# Fitting a helical minibinder to ribonuclease H

A protein surface that mixes hydrocarbon with charge poses a chemical problem: a binder has to cover the nonpolar parts while leaving the polar groups either a partner or access to water. This site on bacterial ribonuclease H is such a surface, with aliphatic, aromatic and charged side chains spread over helices and a neighboring strand and loop. The binder is a 64-residue miniprotein with two helices.

Target sequence: MAKKKPKFYVVWEGNTPGVYQSWSECQKQIAGFSGAKFKSFPSLAAAEKAYTESVDDHWGKSDGSKTAKTKTPKRTLEELREMGVDLTALAVDAACKGNPGPLEYQGVEIESNVCLFHQGPFPDGTVNIGEFLAIVHALALLKHGGHTDRVIYSDSRIGMSWVKGGKCKTKLTQTVANKQLFQLIKRAEKWLKENPVENPILKWETKLWGEIPADFGRK

Starting binder sequence: MSLRARYIIRSLKERIEEAKEMMEKLKKKRKKGDDDDSDAEEFYYFLQYLSLKNQLERVIKENQ

The two are predicted to dock like this:
């Protein structure tokens, strides 16, 4: 079964290192270069992150907001697949230091463990707003790319419920500090009203599968 | 600053400007009533813009 997926190519070592959207351009950078290092990725965000991370520290920590220990692998990808996890899915999650507080959210491709989007911090948000926005962001991203059949995993029943209802039912009060966040909420709600949700949105079963791959790795 | 970092920063800035231009084009189409799907696409480019800005800020900060 042939699938027409966009591919993005990273050349770390080649004639001209960089990110390329076509095989032919990537091939020019590896042709005649001994020991070229390159790899394809399913999205531009994944490719650019991989290119940046191979220069920086893929392995290291620079602060306490991102620790490898909170993503302790209790399950391999093969084990997750055997347990029924769709490895071609996206996982989304949010984190907020306080209620309200600085809110972040992100989406990760499960099979590659690559961050496809990361937003925030937004001042004076809540985690439930982030969970809602993360799902809508994933929906919009996948619709734009023509991937309306890909699964989105969330561990937030509230976020999933708000998306199904088309409304971010937050009790949070808008302030000067969180005005941008509320503008984003209103735009996301409008998008949901005008675009049928086609992607399956499924619950990540943390008790069975371990922490969701998009988890921020906080203490 | 490394060649790799300069490439990435330039690429991000160009993509930010492209997203902004697409957002403005789609806004104009919607105001004229020419396009039934322009609001959905405008939202995608708005999200792309926010994500690219966030990424650019991180890359600049990490390469100061």
């Amino acid at each position: 079964m042939a699938k027409k997926k966009p591919k993005f190519y990273v050349v770390w070592e080649g004639n001209t290192p960089g990110v390329y959207q076509s095989w032919s351009e990537c091939q020019k950078q590896i042709a005649g270069f001994s020991g070229a290092k390159f790899k394809s990725f399913p999205s531009l965000a994944a490719a650019e992150k991989a290119y940046t991370e191979s220069v920086d520290d893929h392995w290291g920590k620079s602060d306490g907001s991102k620790t490898a220990k909170t993503k302790t692998p209790k399950r391999t990808l093969e084990e997750l697949r055997e347990m029924g996890v769709d490895l071609t899915a996206l996982a989304v999650d949010a984190a907020c230091k306080g209620n309200p507080g600085p809110l972040e959210y992100q989406g990760v491709e499960i099979e590659s463990n690559v961050c496809l989007f990361h937003q925030g911090p937004f001042p004076d948000g809540t985690v439930n707003i982030g969970e809602f926005l993360a799902i809508v962001h994933a929906l919009a991203l996948l619709k734009h790319g023509g991937h309306t059949d890909r699964v989105i995993y969330s561990d937030s029943r509230i976020g999933m419920s708000w998306v199904k209802g088309g409304k971010c039912k937050t009790k949070l009060t808008q302030t000067v500090a969180n005005k941008q966040l509320f503008q984003l909420i209103k735009r996301a709600e409008k998008w949901l009203k005008e675009n049928p949700v086609e992607n399956p949105i499924l619950k990540w079963e943390t008790k069975l599968w371990g922490e969701i791959p998009a988890d921020f790795g906080r203490k | 600053m490394s060649l790799r970092a300069r490439y990435i920063i330039r690429s991000l800035k160009e993509r930010i400007e492209e997203a902004k231009e697409m957002m403005e084009k789609l806004k104009k189409k919607r105001k004229k009533g020419d396009d039934d799907d322009s609001d959905a696409e405008e939202f995608y480019y708005f999200l792309q813009y926010l994500s690219l800005k966030n990424q650019l800020e991180r890359v600049i900060k990490e390469n100061q």

All structures and binding outcomes here come from computation rather than measurement. Each trial makes one or more changes to the incumbent, the best design so far, and is judged against it.

## The helical face and the neighboring strand

At the start, the binder's second helix lies across the target's helices and reaches its strand at Gln119. The first helix touches target Leu44, Glu48, Tyr51 and Thr52.

Is the A40W variant predicted to bind worse than the starting design? Yes, worse. Binder Ala40 rests against target Trp191. Tryptophan keeps that contact and also reaches target Lys143 and His144, but the binder moves and its Glu41 loses a hydrogen bond to His144. The bulky ring seems to gain its contacts at the expense of the surrounding fit, and alanine stays.

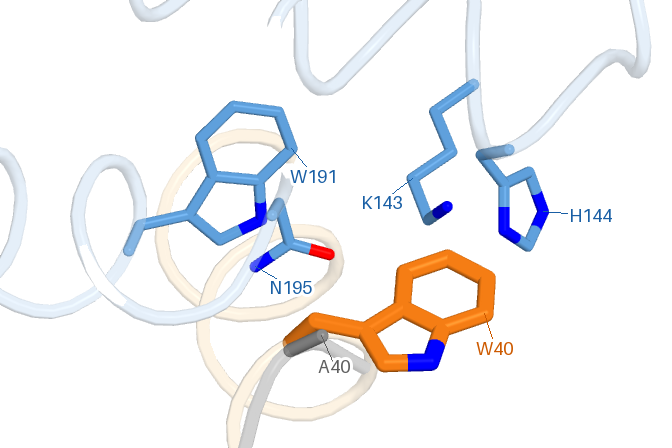
A40W beside target Lys143, His144, Trp191 and Asn195, with the old side chain gray, the new one orange and target residues blue. Each close-up shows one of several predicted models, with close polar atoms joined by dashes; only those that persist from model to model count as bonds in the text.

Does F43I help or harm predicted binding? It harms it greatly. Binder Phe43 sits in a largely nonpolar pocket formed by target Val136, Ala140, Leu184, Arg187, Ala188 and Trp191. With isoleucine, the binder cannot be placed reliably on the target. Isoleucine is hydrophobic too, so the pocket probably depends on the size and flat shape of the ring.

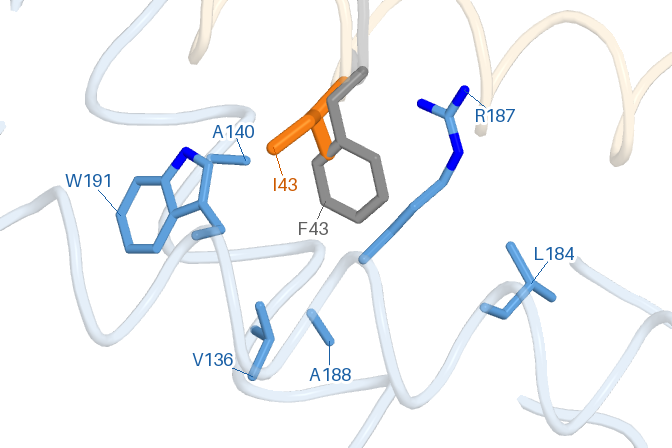
F43I among target Val136, Ala140, Leu184, Arg187, Ala188 and Trp191.

A colleague expects F43A to bind more poorly than the incumbent; does the prediction agree? Yes, by a wide margin. Alanine leaves only a methyl group where the binder's ring meets the pocket, and no dependable complex emerges. The likely cost is the loss of buried nonpolar surface. The starting design remains the incumbent.

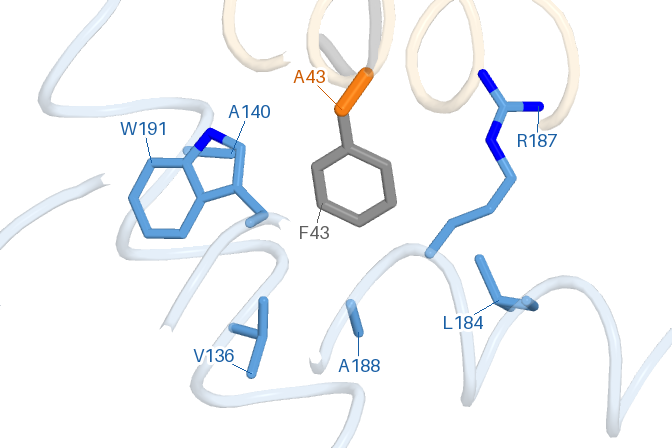
F43A overlaid on the incumbent's pose, with target Val136, Ala140, Leu184, Arg187, Ala188 and Trp191.

Does a variant with E41H, F46W and N54F gain or lose affinity? It is predicted to gain a great deal. Binder His41 preserves the glutamate's hydrogen bond to target His144 and also lies against that residue. Binder Trp46 retains the contacts with target Leu184 and Arg187 and extends to Gln183. Where binder Asn54 only grazes target Gln119 and Gly120, phenylalanine settles against both and against Phe122.

Elsewhere, binder Asp37 gains a salt bridge to target Lys143, and binder Arg58 meets target His118 and hydrogen-bonds to the backbone of Gly120. Broader coverage by rings plausibly drives the gain, though this trial cannot divide the credit. All three changes are carried forward.

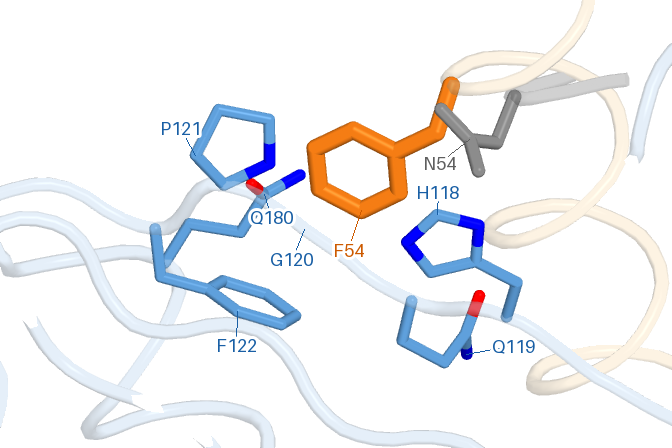
N54F with target His118, Gln119, Gly120, Pro121, Phe122 and Gln180.

## The pocket and the binder's first helix

Is the variant combining R15K, F43V and E62D a poorer binder than the new incumbent? Yes, it is predicted to be much poorer. Binder Arg15 and Glu62 have no lasting target contact in the incumbent, and both replacements keep their charge. The variant has no well-defined binding position. Valine in the pocket is the natural suspect, given the result with isoleucine, but it is not tested alone.

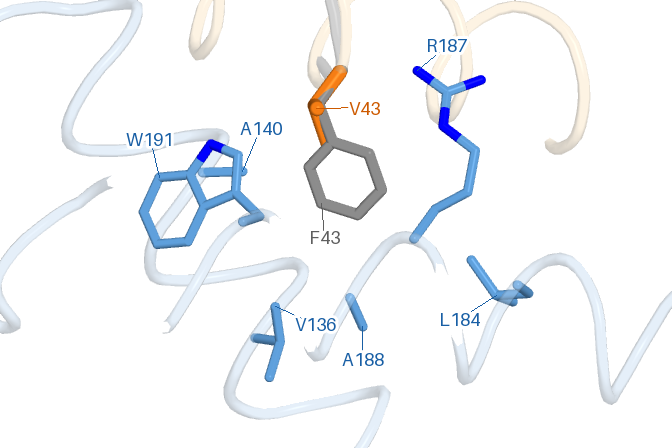
F43V overlaid on the incumbent's pose, among target Val136, Ala140, Leu184, Arg187, Ala188 and Trp191.

Taken together, do A5E, D37Y and F43Y help or harm? They severely harm modelled binding, leaving the binder's placement uncertain. Binder Ala5 has no regular partner, but replacing Asp37 removes the charge that pairs with target Lys143, and Tyr43 would bring a hydroxyl into the pocket. Burying that group without a hydrogen bond could be costly, although the effects cannot be separated. Neither of these last two variants is kept.

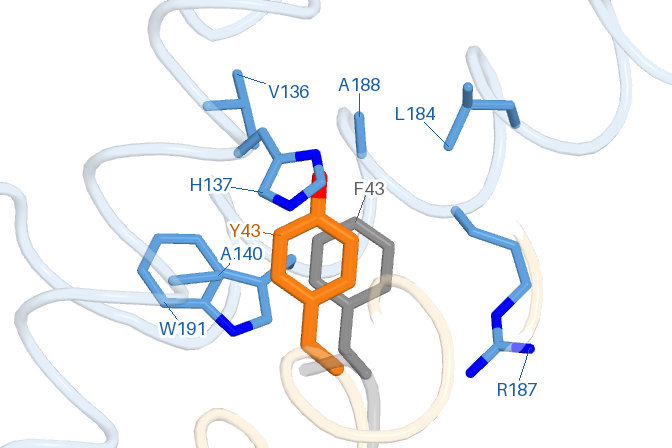
F43Y overlaid on the incumbent's pose, with target residues including Val136, His137, Ala140 and Trp191.

Is it true, as a colleague suspects, that R4I binds more weakly than the incumbent? Yes, far more weakly in the prediction. Binder Arg4 only brushes target Tyr51 and Val55, yet with isoleucine no convincing bound arrangement appears. Such light contacts do not explain so large a loss. Arginine stays.

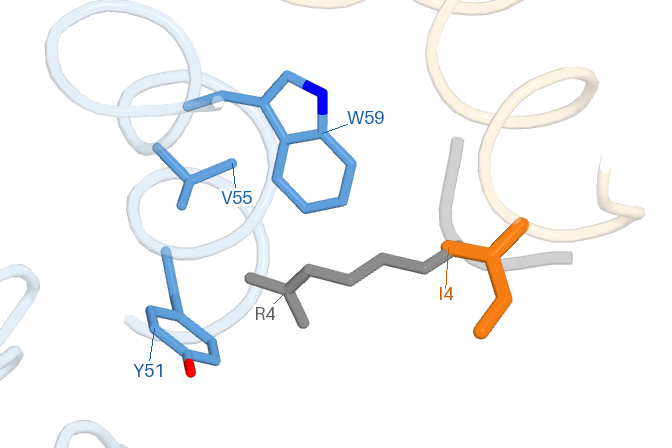
R4I overlaid on the incumbent's pose, near target Tyr51, Val55 and Trp59.

Does M23E gain or lose affinity relative to the incumbent? It gains predicted affinity. Binder Met23 makes no persistent contact, whereas glutamate forms a salt bridge with target Arg187, which already pairs with binder Glu42. The binder repositions, its Ala40 gaining a backbone hydrogen bond to target Trp191 and its Asp37 losing the bridge to target Lys143. Another carboxylate beside the positive arginine is a reasonable explanation for the net benefit. This variant becomes the incumbent.

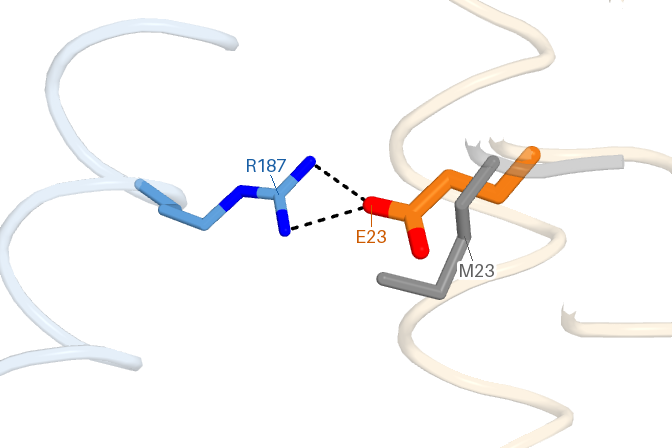
M23E beside target Arg187.

## Along the binder's second helix

Is the variant with G33N, A40S and S51G worse at binding than the incumbent? No, the two are predicted to be comparable. Binder position 33, in the loop, has no steady partner before or after. Ser40 stays against target Lys143 but lacks the backbone hydrogen bond to Trp191, while binder Gly51 keeps the one to target Gln119. Binder Ile8 also picks up contact with target Tyr51. With no net advantage, the changes are left behind.

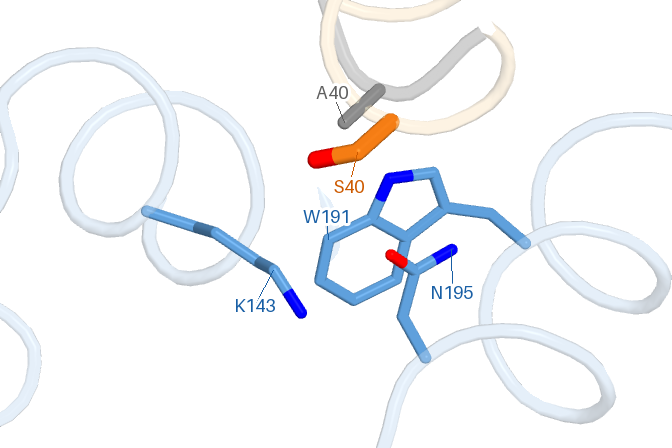
A40S with target Lys143, Trp191 and Asn195.

Does S51G on its own help or harm? Neither, really: computed binding is about the same. The binder shifts, but its residue 51 still makes the backbone hydrogen bond to target Gln119. That bond evidently does not need the serine side chain, which may be why glycine is tolerated. The incumbent keeps Ser51.

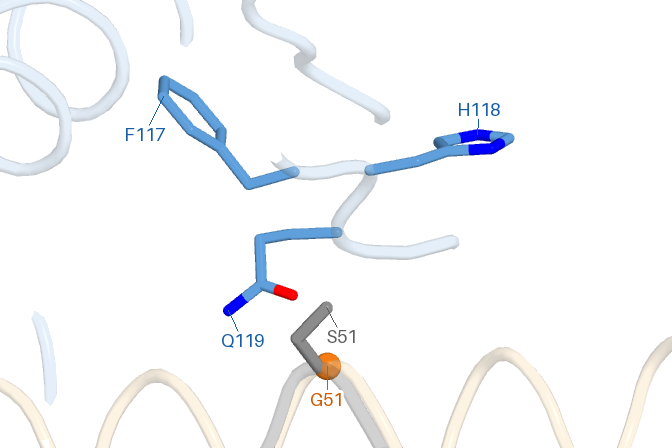
S51G beside target Phe117, His118 and Gln119.

A colleague thinks E42R, F43M and L47H together weaken binding; is that so? Yes, the predicted loss is large, and no trustworthy complex is found. Arginine at binder position 42 puts a positive charge where glutamate pairs with target Arg187. Flexible methionine replaces the ring in the pocket. A more polar histidine replaces binder Leu47, which leans on target His137 and makes a backbone hydrogen bond to Gln119. Any of these could contribute, and none is kept.

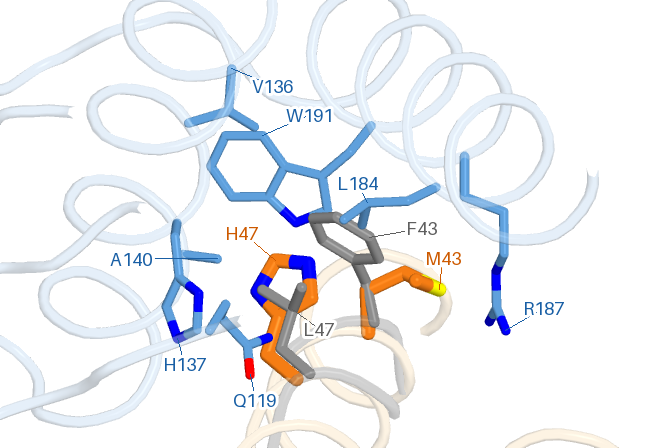
F43M and L47H overlaid on the incumbent's pose, with target residues including Gln119, His137, Leu184 and Trp191.

Is affinity gained or lost with R15Y, H41Q and F43E? Predicted affinity falls sharply, and the variant finds no clear place on the target. Binder Arg15 has no stable contact to lose, but H41Q removes the ring lying against target His144, and F43E would put a carboxylate in the pocket. Stripping water from a charge is expensive, so F43E is a likely cause, though not an isolated one. The incumbent stands.

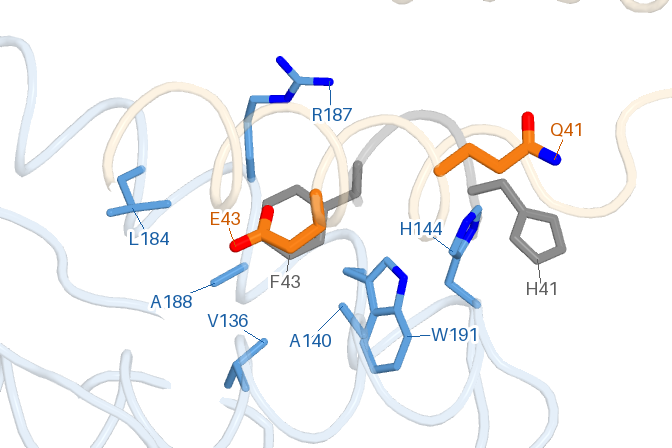
F43E and H41Q overlaid on the incumbent's pose, with target residues including Val136, Ala140, His144 and Trp191.

## The pocket's rim and the strand edge

Does E42Y make a worse binder than the incumbent? Yes, it is predicted to be worse. Tyrosine lies against target Arg187 and hydrogen-bonds to it, but gives up the glutamate's salt bridge. The binder also moves, bringing its Arg30 near the similarly charged target Lys190. A neutral contact seems a poor substitute for the charge pair, and the new repulsion may add to the cost. Glu42 stays.

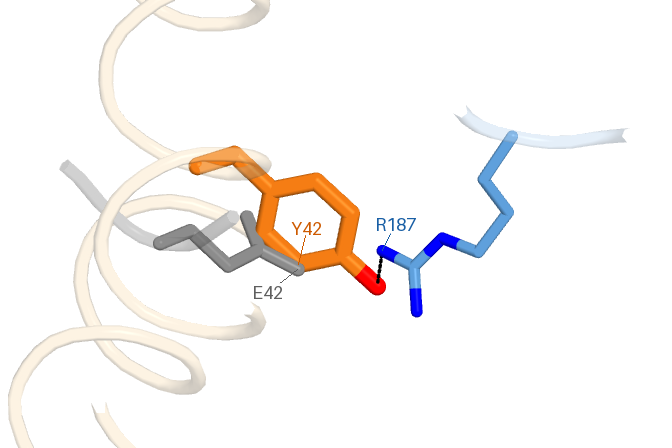
E42Y beside target Arg187.

Is A40S alone a help or a harm? Neither, as expected binding hardly differs. Like alanine, serine touches target Lys143, and again the backbone hydrogen bond to target Trp191 disappears. This suggests that the bond contributes little and that a small polar side chain fits here. The incumbent retains Ala40.

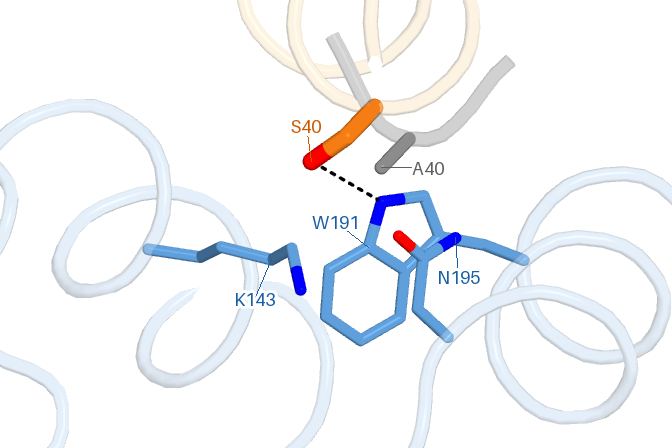
A40S next to target Lys143, Trp191 and Asn195.

Would a colleague be justified in expecting D39R to bind more poorly? Yes, predicted binding is far poorer, with no reliable placement of the binder. In the incumbent, Asp39 lies near target Glu194, another negative charge, so reversing its sign might look attractive. That contact does not account for the result. Repulsion from target Lys190, the aspartate's partner in the starting design, is one possibility. Aspartate is retained.

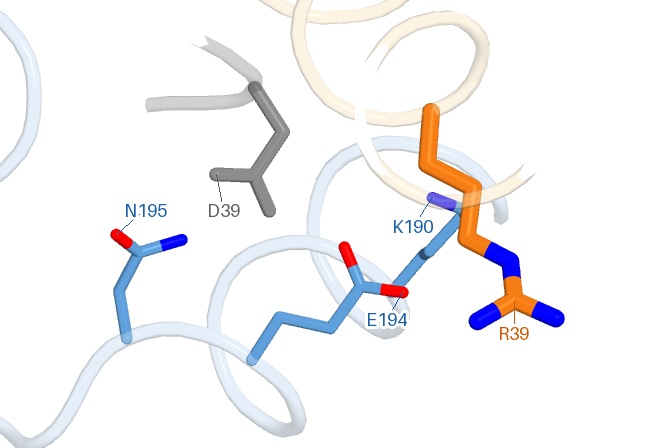
D39R overlaid on the incumbent's pose, near target Lys190, Glu194 and Asn195.

Does F54Q gain or lose affinity? It is predicted to lose a great deal. Glutamine still touches target Gly120 and Phe122 and adds a hydrogen bond to the Gly120 backbone, but it no longer lies against Gln119. As the binder shifts, its Arg58 loses both packing and a hydrogen bond with target His118, and its Arg30 approaches target Lys190.

New contacts from binder Leu50 to target Phe122, and from binder Ser51 to the backbone of target His118, do not compensate. This single change supports a role for the Phe54 ring, probably in covering the strand and loop and holding the helix in position. Phenylalanine stays.

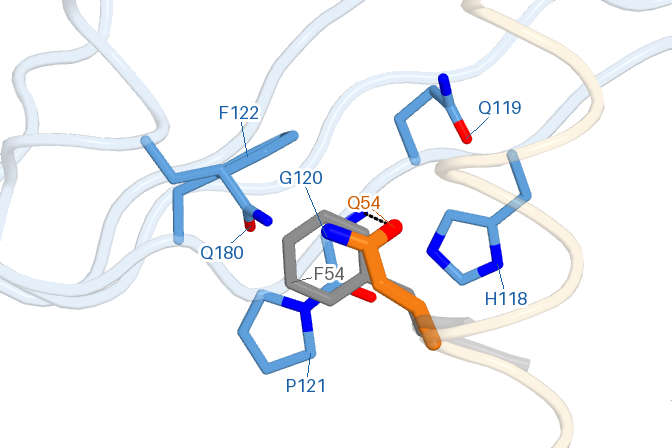
F54Q with target His118, Gln119, Gly120, Pro121, Phe122 and Gln180.

Is A40H worse at binding than the incumbent? Yes, far worse by prediction. Binder Ala40 sits against target Lys143 and makes a backbone hydrogen bond to Trp191, whereas histidine yields no settled complex. Crowding would fit the tolerance of serine and the loss with tryptophan. Size cannot be the whole story, however, since the larger tryptophan does less harm, albeit in an earlier design. Alanine remains.

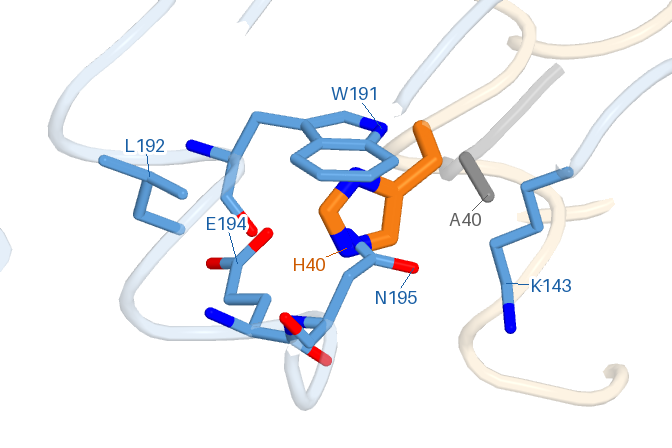
A40H overlaid on the incumbent's pose, with target Lys143, Trp191, Leu192, Glu194 and Asn195.

## The whole interface

The best design carries M23E, E41H, F46W and N54F. It is predicted to bind far better than the starting design, and its interface is modelled with confidence.

Final binder sequence: MSLRARYIIRSLKERIEEAKEMEEKLKKKRKKGDDDDSDAHEFYYWLQYLSLKFQLERVIKENQ

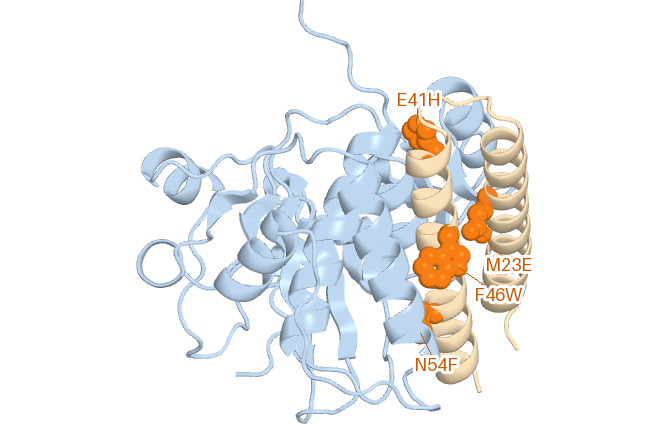
The final complex, with the target pale blue, the binder pale orange and the side chains that differ from the start as orange spheres.

The predictions favor a helix that sets phenylalanine at binder position 43 into the pocket around target Val136, Ala140, Leu184 and Trp191. Isoleucine and alanine each fare badly there, as do the combinations containing valine, tyrosine, methionine or glutamate. They also favor phenylalanine at binder position 54, over target Gln119, Gly120 and Phe122, with binder Arg58 against target His118. Binder His41 and Trp46 extend the coverage of the target's helices, though their separate contributions are unknown.

At the rim, the predictions favor glutamates at binder positions 23 and 42, both paired with target Arg187, and a small residue, alanine or serine, at binder position 40. Binder position 51 accepts serine or glycine. The changes to avoid in the binder are a ring at 40, tyrosine in place of the acid at 42, and a polar amide in place of the ring at 54. The predictions also favor keeping binder Arg4 and Asp39, even though their contacts give little sign of why.